The binder covered a surface made of a short helix, the strand that follows it and a lysine-bearing loop on the target, an AMP-binding enzyme C-terminal domain-containing protein from rosids.

Target sequence: MSSLYHVPPAELEALLLNHPDILDAAVIPFPDKEAGQCPMAYISRKPESDLSQKQVINFISEQVAPYKKIRKVAFIDSIPKTPSGKILRKDLIKLASSKL

The starting design was a 94-residue minibinder: DPVDDDDIVAAARLMKRARRLPRGDLLRAFAPAQLAAFRAFLRRTRRPLARAGIDLSFARDFSSPSSLVAVFAYLRRNPREFRRAARALLRARR

A model of the two together, with the target as the first chain:
Amino acid sequence: MSSLYHVPPAELEALLLNHPDILDAAVIPFPDKEAGQCPMAYISRKPESDLSQKQVINFISEQVAPYKKIRKVAFIDSIPKTPSGKILRKDLIKLASSKL
Amino acid sequence: DPVDDDDIVAAARLMKRARRLPRGDLLRAFAPAQLAAFRAFLRRTRRPLARAGIDLSFARDFSSPSSLVAVFAYLRRNPREFRRAARALLRARR
């Protein structure tokens, strides 16, 4: 098995969108020393919200099996998308890689 | 044409934003490509949405602006049902 990341991004994104302080969410694979890859979330918050990375992680942890847990969160003003509204995941993966 | 996971989540994103908008802003707040994709989503999921309790027959084929506004208004009044239907669509793809 060449990959340890088996979590569909859409399932986690749909759950994140249920949070009242999250305006938008995108999930991508992120390098992890133990698992090879883990889910990472980019979150667009309401402007006045104090939602923290830990609160986002806990919100998901309460609703999914342990292997689906998000291990990393980054906040972003706007998630890049196609004109039809589909997430440009390659752009987010590049962004996450350049910050390391 | 089967609906994929990204189509389902794009519809959920669009509805999350639509719930925050005044009725008069609903159509102009979204790009034409987003509205076209949403119409296509509604046409392709009409039967599974109806099975999940979301009957959109009042909107016929979703082509008119007023029918789409009526769909937004209906789904905004039924957010728990829409979230449940979206989750059911995602599960059915597995």

On the target, the helix presented A10, E13, A14, L17 and N18, the strand L23 to A25, and the loop P83 to I87, with R89 just beyond. Binder helix 1 ran across these elements, with its R13 forming salt bridges to target E13 and D24, while helix 3 met the loop and helix 5 met the target helix. All structures, and all gains, losses and neutral effects described here, were computed rather than measured. Each mutant carried one replacement in the binder and was compared with the template, meaning the best design up to that point.

## Q34H

When the binder carried Q34H, it was predicted to bind the target far less strongly. Q34, in helix 3, had rested against target S84, and the mutant could not be placed on the target with confidence. A rigid imidazole may have fitted this loop less readily than a flexible glutamine.

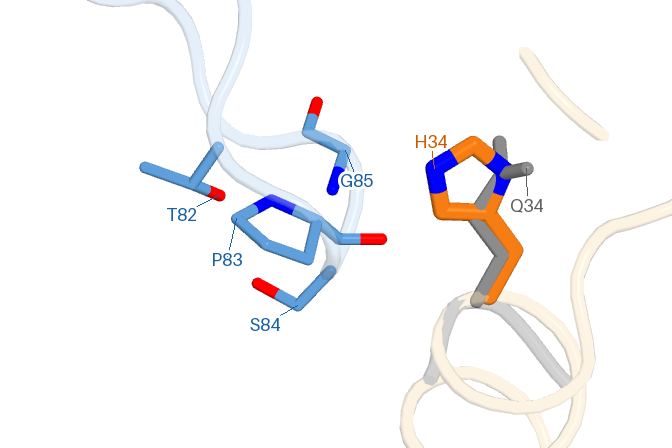
Q34H beside target P83, S84 and G85, with the old side chain in gray, the new one in orange and target residues in blue. Throughout, dashed lines are the polar contacts of just the one model drawn; the text goes by what most predictions agree on, which may be fewer bonds.

## V9A

For V9A, predicted affinity fell sharply. V9, in helix 1, had lain against target A10, and with alanine no reliable binding mode emerged. A lone methyl group was probably too short to fill the space opposite so small a target residue.

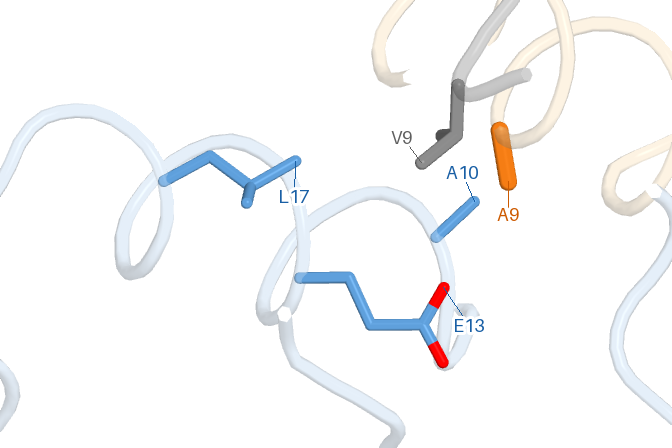
V9A with target A10, E13 and L17.

## A31S

Under the A31S variant, the modelled interaction was essentially unaffected. This loop alanine had only grazed target P83, whereas serine made a hydrogen bond to its backbone. The bond may merely have repaid the cost of taking water from the hydroxyl, and the replacement was not kept.

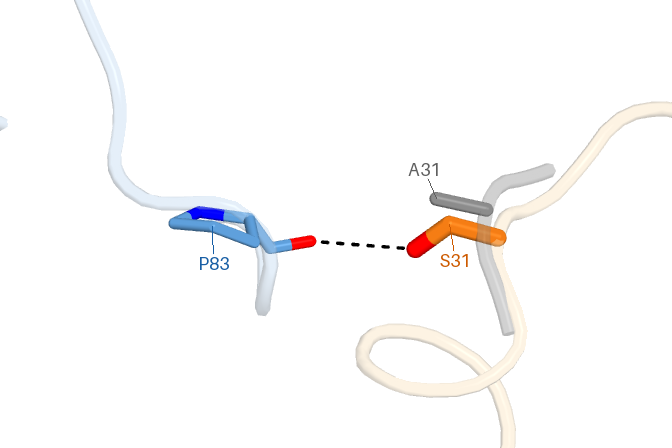
A31S next to target P83.

## D7Q

Introduced into the binder, D7Q reduced the predicted affinity. D7, in helix 1, had formed a salt bridge with target K86, but glutamine kept no lasting contact. A neutral amide apparently could not stand in for the carboxylate.

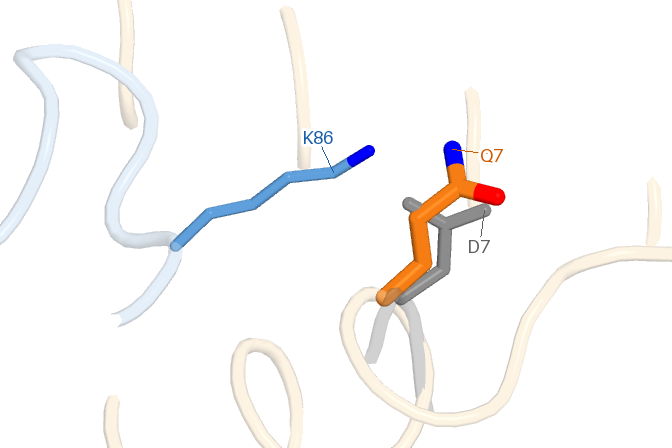
D7Q and target K86.

## D6N

The D6N mutant was predicted to be a much looser binder than the template. D6, in helix 1, had lain along target K86 and paired with R89, and the mutant had no dependable docked structure. Because asparagine nearly matches aspartate in shape, the lost charge was the likeliest cause.

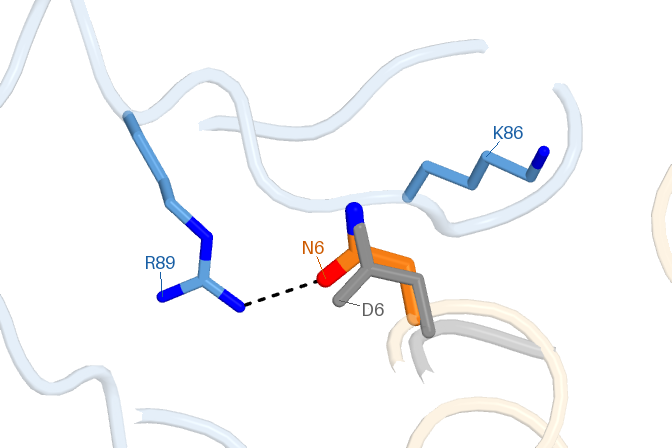
D6N with target K86 and R89.

## R20N

With R20N, the binder was expected to bind about as strongly as before. R20, in helix 1, had only brushed target L23, and asparagine made no persistent contact. So marginal an interaction seemed dispensable, and the template was unchanged.

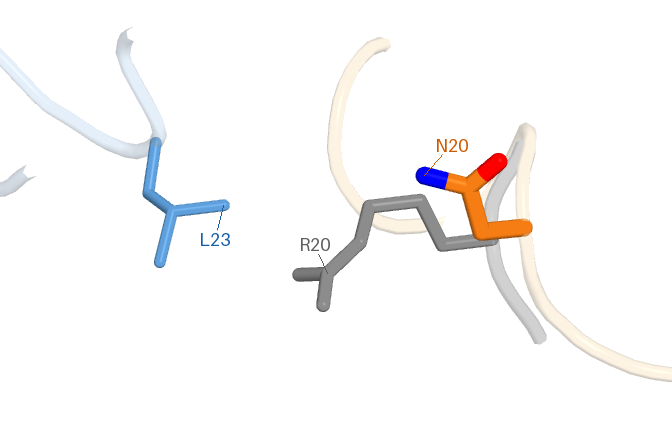
R20N near target L23.

## A33N

Computed affinity dropped steeply for A33N. Asparagine still touched target P83, as the helix 3 alanine had, but binder Q34 lost its contact with target S84. The larger, polar side chain may have nudged the helix away from the loop.

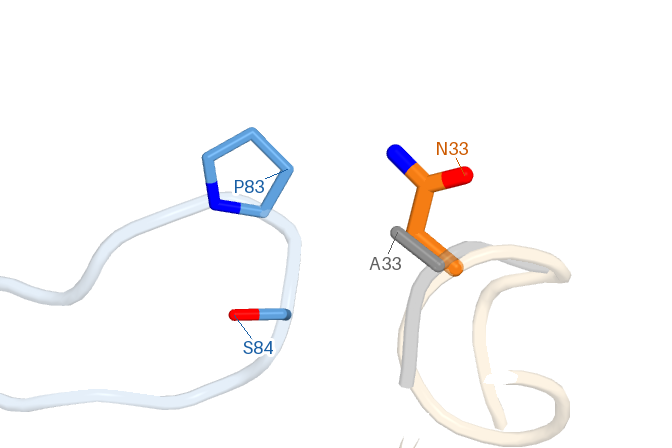
A33N with target P83 and S84.

## V69L

Under the V69L variant, interaction with the target was predicted to be favoured. Neither valine nor leucine at this helix 4 position had a steady contact with the target, so contacts did not explain the gain, although better packing within the binder was possible. This mutant became the template.

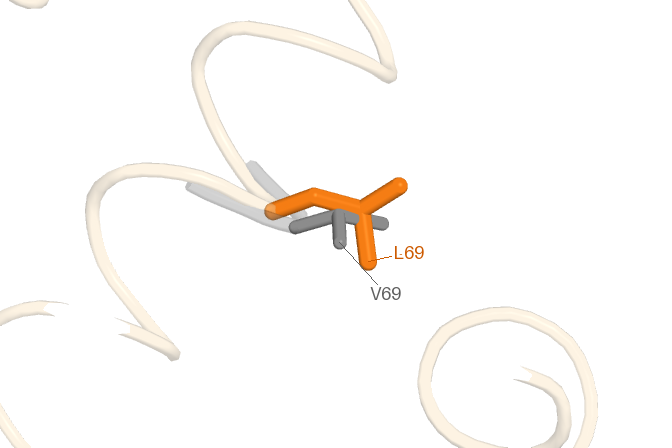
V69L, with no target residue close enough to be drawn.

## A33Y

Placed in the binder, A33Y severely compromised the predicted affinity. Alanine had sat against target P83, whereas tyrosine yielded no trustworthy complex. Taken with A33N, this suggested that helix 3 approached the loop too closely to admit a larger side chain.

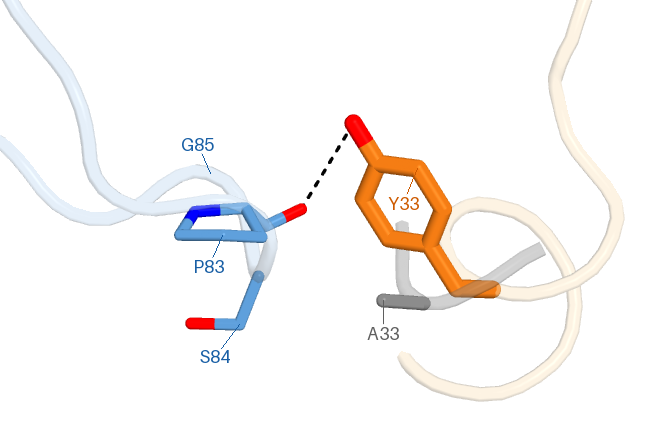
A33Y beside target P83, S84 and G85.

## D7W

The D7W mutant was modelled as a far looser binder than the template. The salt bridge to target K86 disappeared, and the indole found no stable contact in its place. As with glutamine, the missing charge probably mattered, and added bulk may explain the heavier penalty.

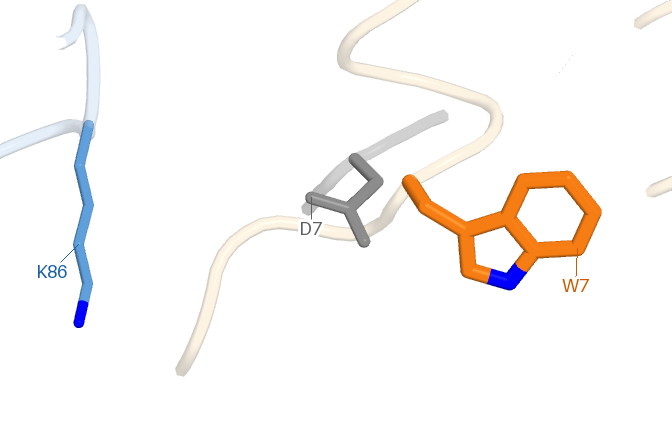
D7W and target K86.

## D5V

When the binder carried D5V, it was predicted to bind much less strongly. D5 had touched target A10, and the mutant's placement was uncertain. That contact alone did not explain the loss, but aspartate generally suits the first turn of a helix, and valine may have unsettled the start of helix 1.

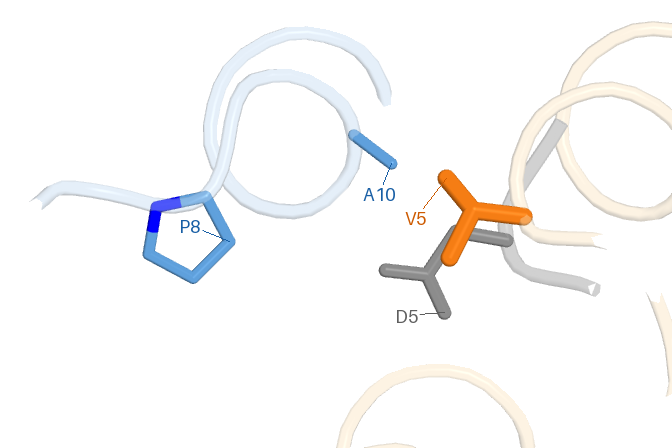
D5V with target P8 and A10.

## D4V

For D4V, the affinity estimate was markedly lower. D4, in the loop preceding helix 1, had shared target K86 with binder D7 through a salt bridge of its own, while valine made no sustained contact. The lysine thus appeared to need both acidic partners.

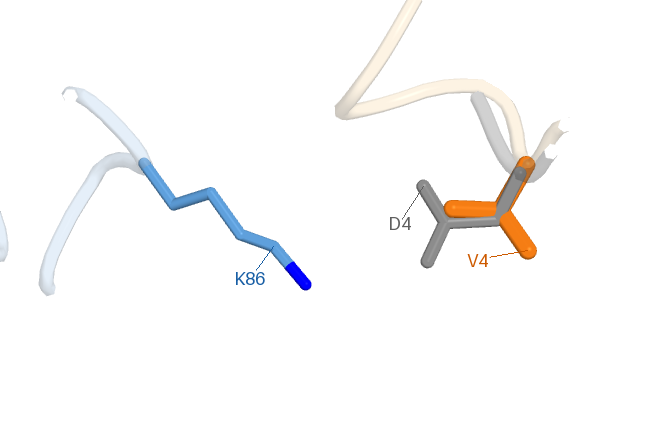
D4V and target K86.

## V9L

Under the V9L variant, the computed interaction was strengthened. Valine had met target A10, and leucine extended this contact to E13 and A14, although binder R83 and R94 ceased to lie against target N18 and P8, respectively. Together with V9A, this implied that position 9 benefited from greater nonpolar reach. The replacement joined V69L in the template.

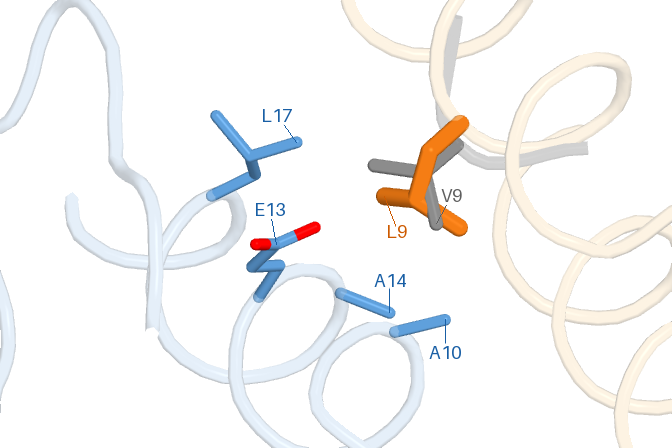
V9L with target A10, E13, A14 and L17.

## K16R

Introducing K16R greatly lowered the predicted affinity. K16, in helix 1, had lain against target L17 and L23 while donating hydrogen bonds to the backbone of L17, H19 and I22. Arginine bonded to L17, I22 and L23 instead, losing both the H19 bond and the nonpolar packing. Elsewhere, binder R94 regained target P8, but binder R13 came near the like-charged target K81. The flat guanidinium probably fitted poorly where a compact ammonium group had sat among carbonyls.

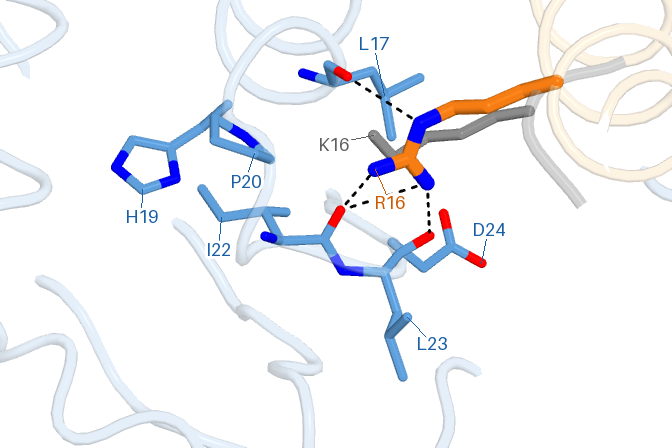
K16R with target L17, H19, I22 and L23.

## A12M

The A12M mutant was predicted to be a tighter binder than the template. Alanine, in helix 1, had scarcely reached target L17, whereas methionine settled against A14, which binder L9 no longer touched. Binder R83 and R94 also recovered their contacts with target N18 and P8. The flexible nonpolar chain may have filled a gap while letting helix 5 return, and the replacement was carried forward.

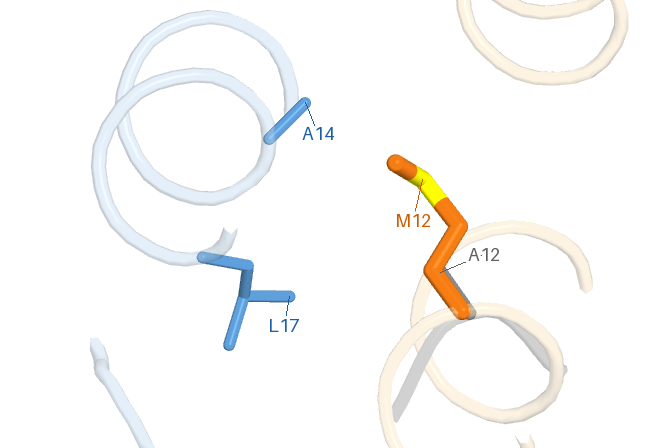
A12M with target A14 and L17.

## K16E

With K16E, the binder was expected to bind far less strongly. Lysine had bonded to the backbone of target L17, H19 and I22, and the mutant gave no convincing bound arrangement. A carboxylate cannot donate such bonds and would probably be repelled by the carbonyls. Since arginine had also fared badly, both charge and shape seemed to matter.

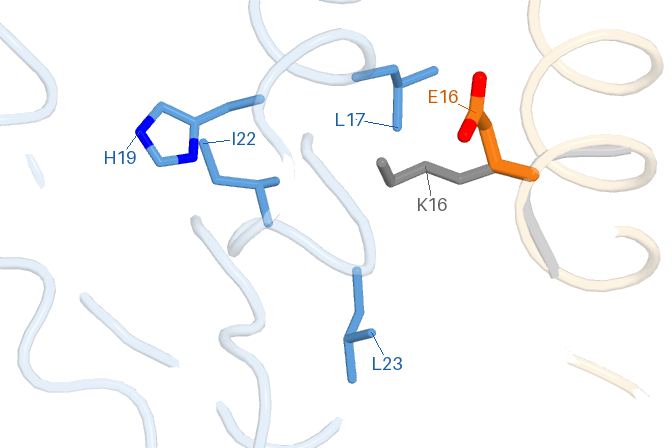
K16E laid onto the earlier design's pose, with target L17, H19, I22 and L23.

## D1P

Predicted affinity stayed level for D1P. Neither residue at the binder's N-terminus engaged the target consistently, so this aspartate seemed to lie outside the acidic cluster facing target K86. The template was retained.

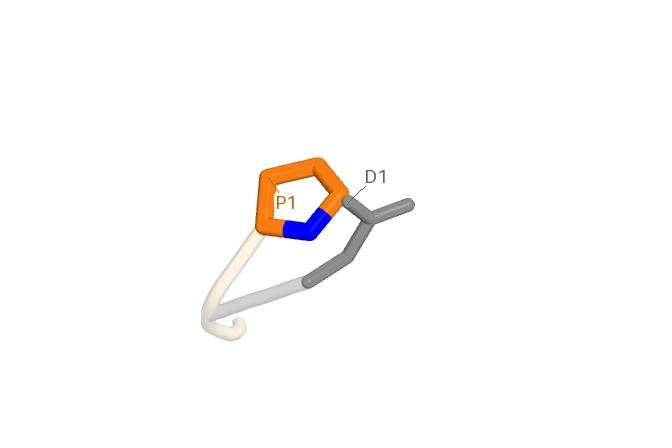
D1P, with no target residue near enough to be shown.

## R83L

Under the R83L variant, the modelled interaction was disfavoured. Binder R83, in helix 5, had lain against target N18 and formed a hydrogen bond with it, while leucine hardly reached it. The target's amide apparently preferred a long, polar partner.

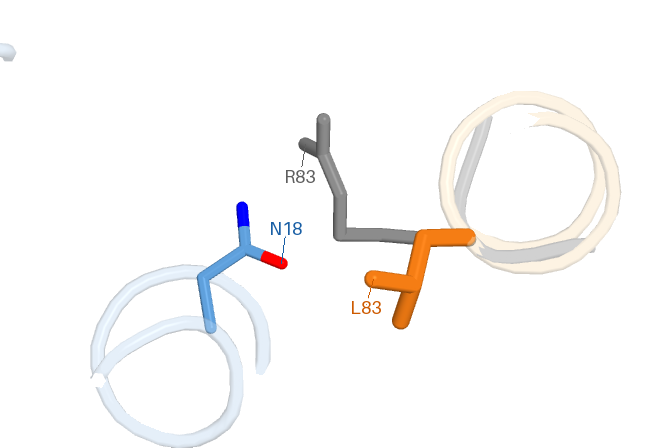
R83L and target N18.

## V3P

Introduced into the binder, V3P left the predicted affinity about the same. Neither valine nor proline in this N-terminal loop held a contact with the target, which probably explained the tolerance. The replacement was not adopted.

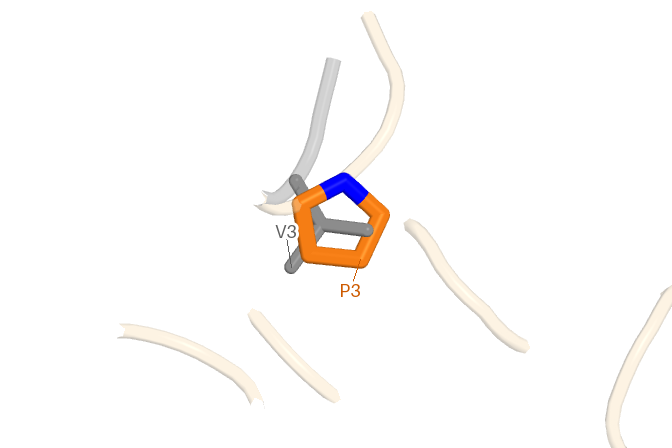
V3P, with no target residue within drawing distance.

## The resulting design and the target's preferences

The best design overall was V9L/A12M/V69L, which had a confidently modelled interface and was predicted to bind far better than the starting design.

Final sequence: DPVDDDDILAAMRLMKRARRLPRGDLLRAFAPAQLAAFRAFLRRTRRPLARAGIDLSFARDFSSPSSLLAVFAYLRRNPREFRRAARALLRARR

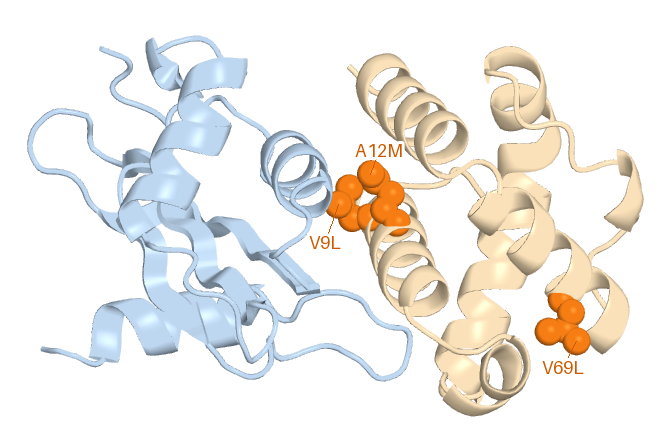
The whole final complex, with the target in pale blue, the binder in pale orange and the side chains that differ from the start as orange spheres.

The predictions favoured a binder whose first helix matched each part of the target in turn. Opposite target K86 and R89, they called for aspartates at binder positions 4, 6 and 7, and aspartate was also preferred to valine at 5. Over target A10, E13 and A14, they favoured longer nonpolar side chains, leucine at 9 and methionine at 12. Position 16 was best served by lysine, directed at the backbone of target L17, H19 and I22. Binder R13, bridging target E13 and D24, appeared central but was never varied.

Outside helix 1, the models favoured a small alanine at 33 and glutamine at 34 against target P83 and S84, arginine at 83 against target N18, and leucine at 69, which made no steady target contact. Binder L90 and R94 also met the target but went untested, while positions 1, 3, 20 and 31 tolerated the replacements tried. The changes to avoid, on these predictions, were neutralising the acidic cluster, shortening residue 9, enlarging residue 33, placing histidine at 34 or leucine at 83, and exchanging K16, even for arginine.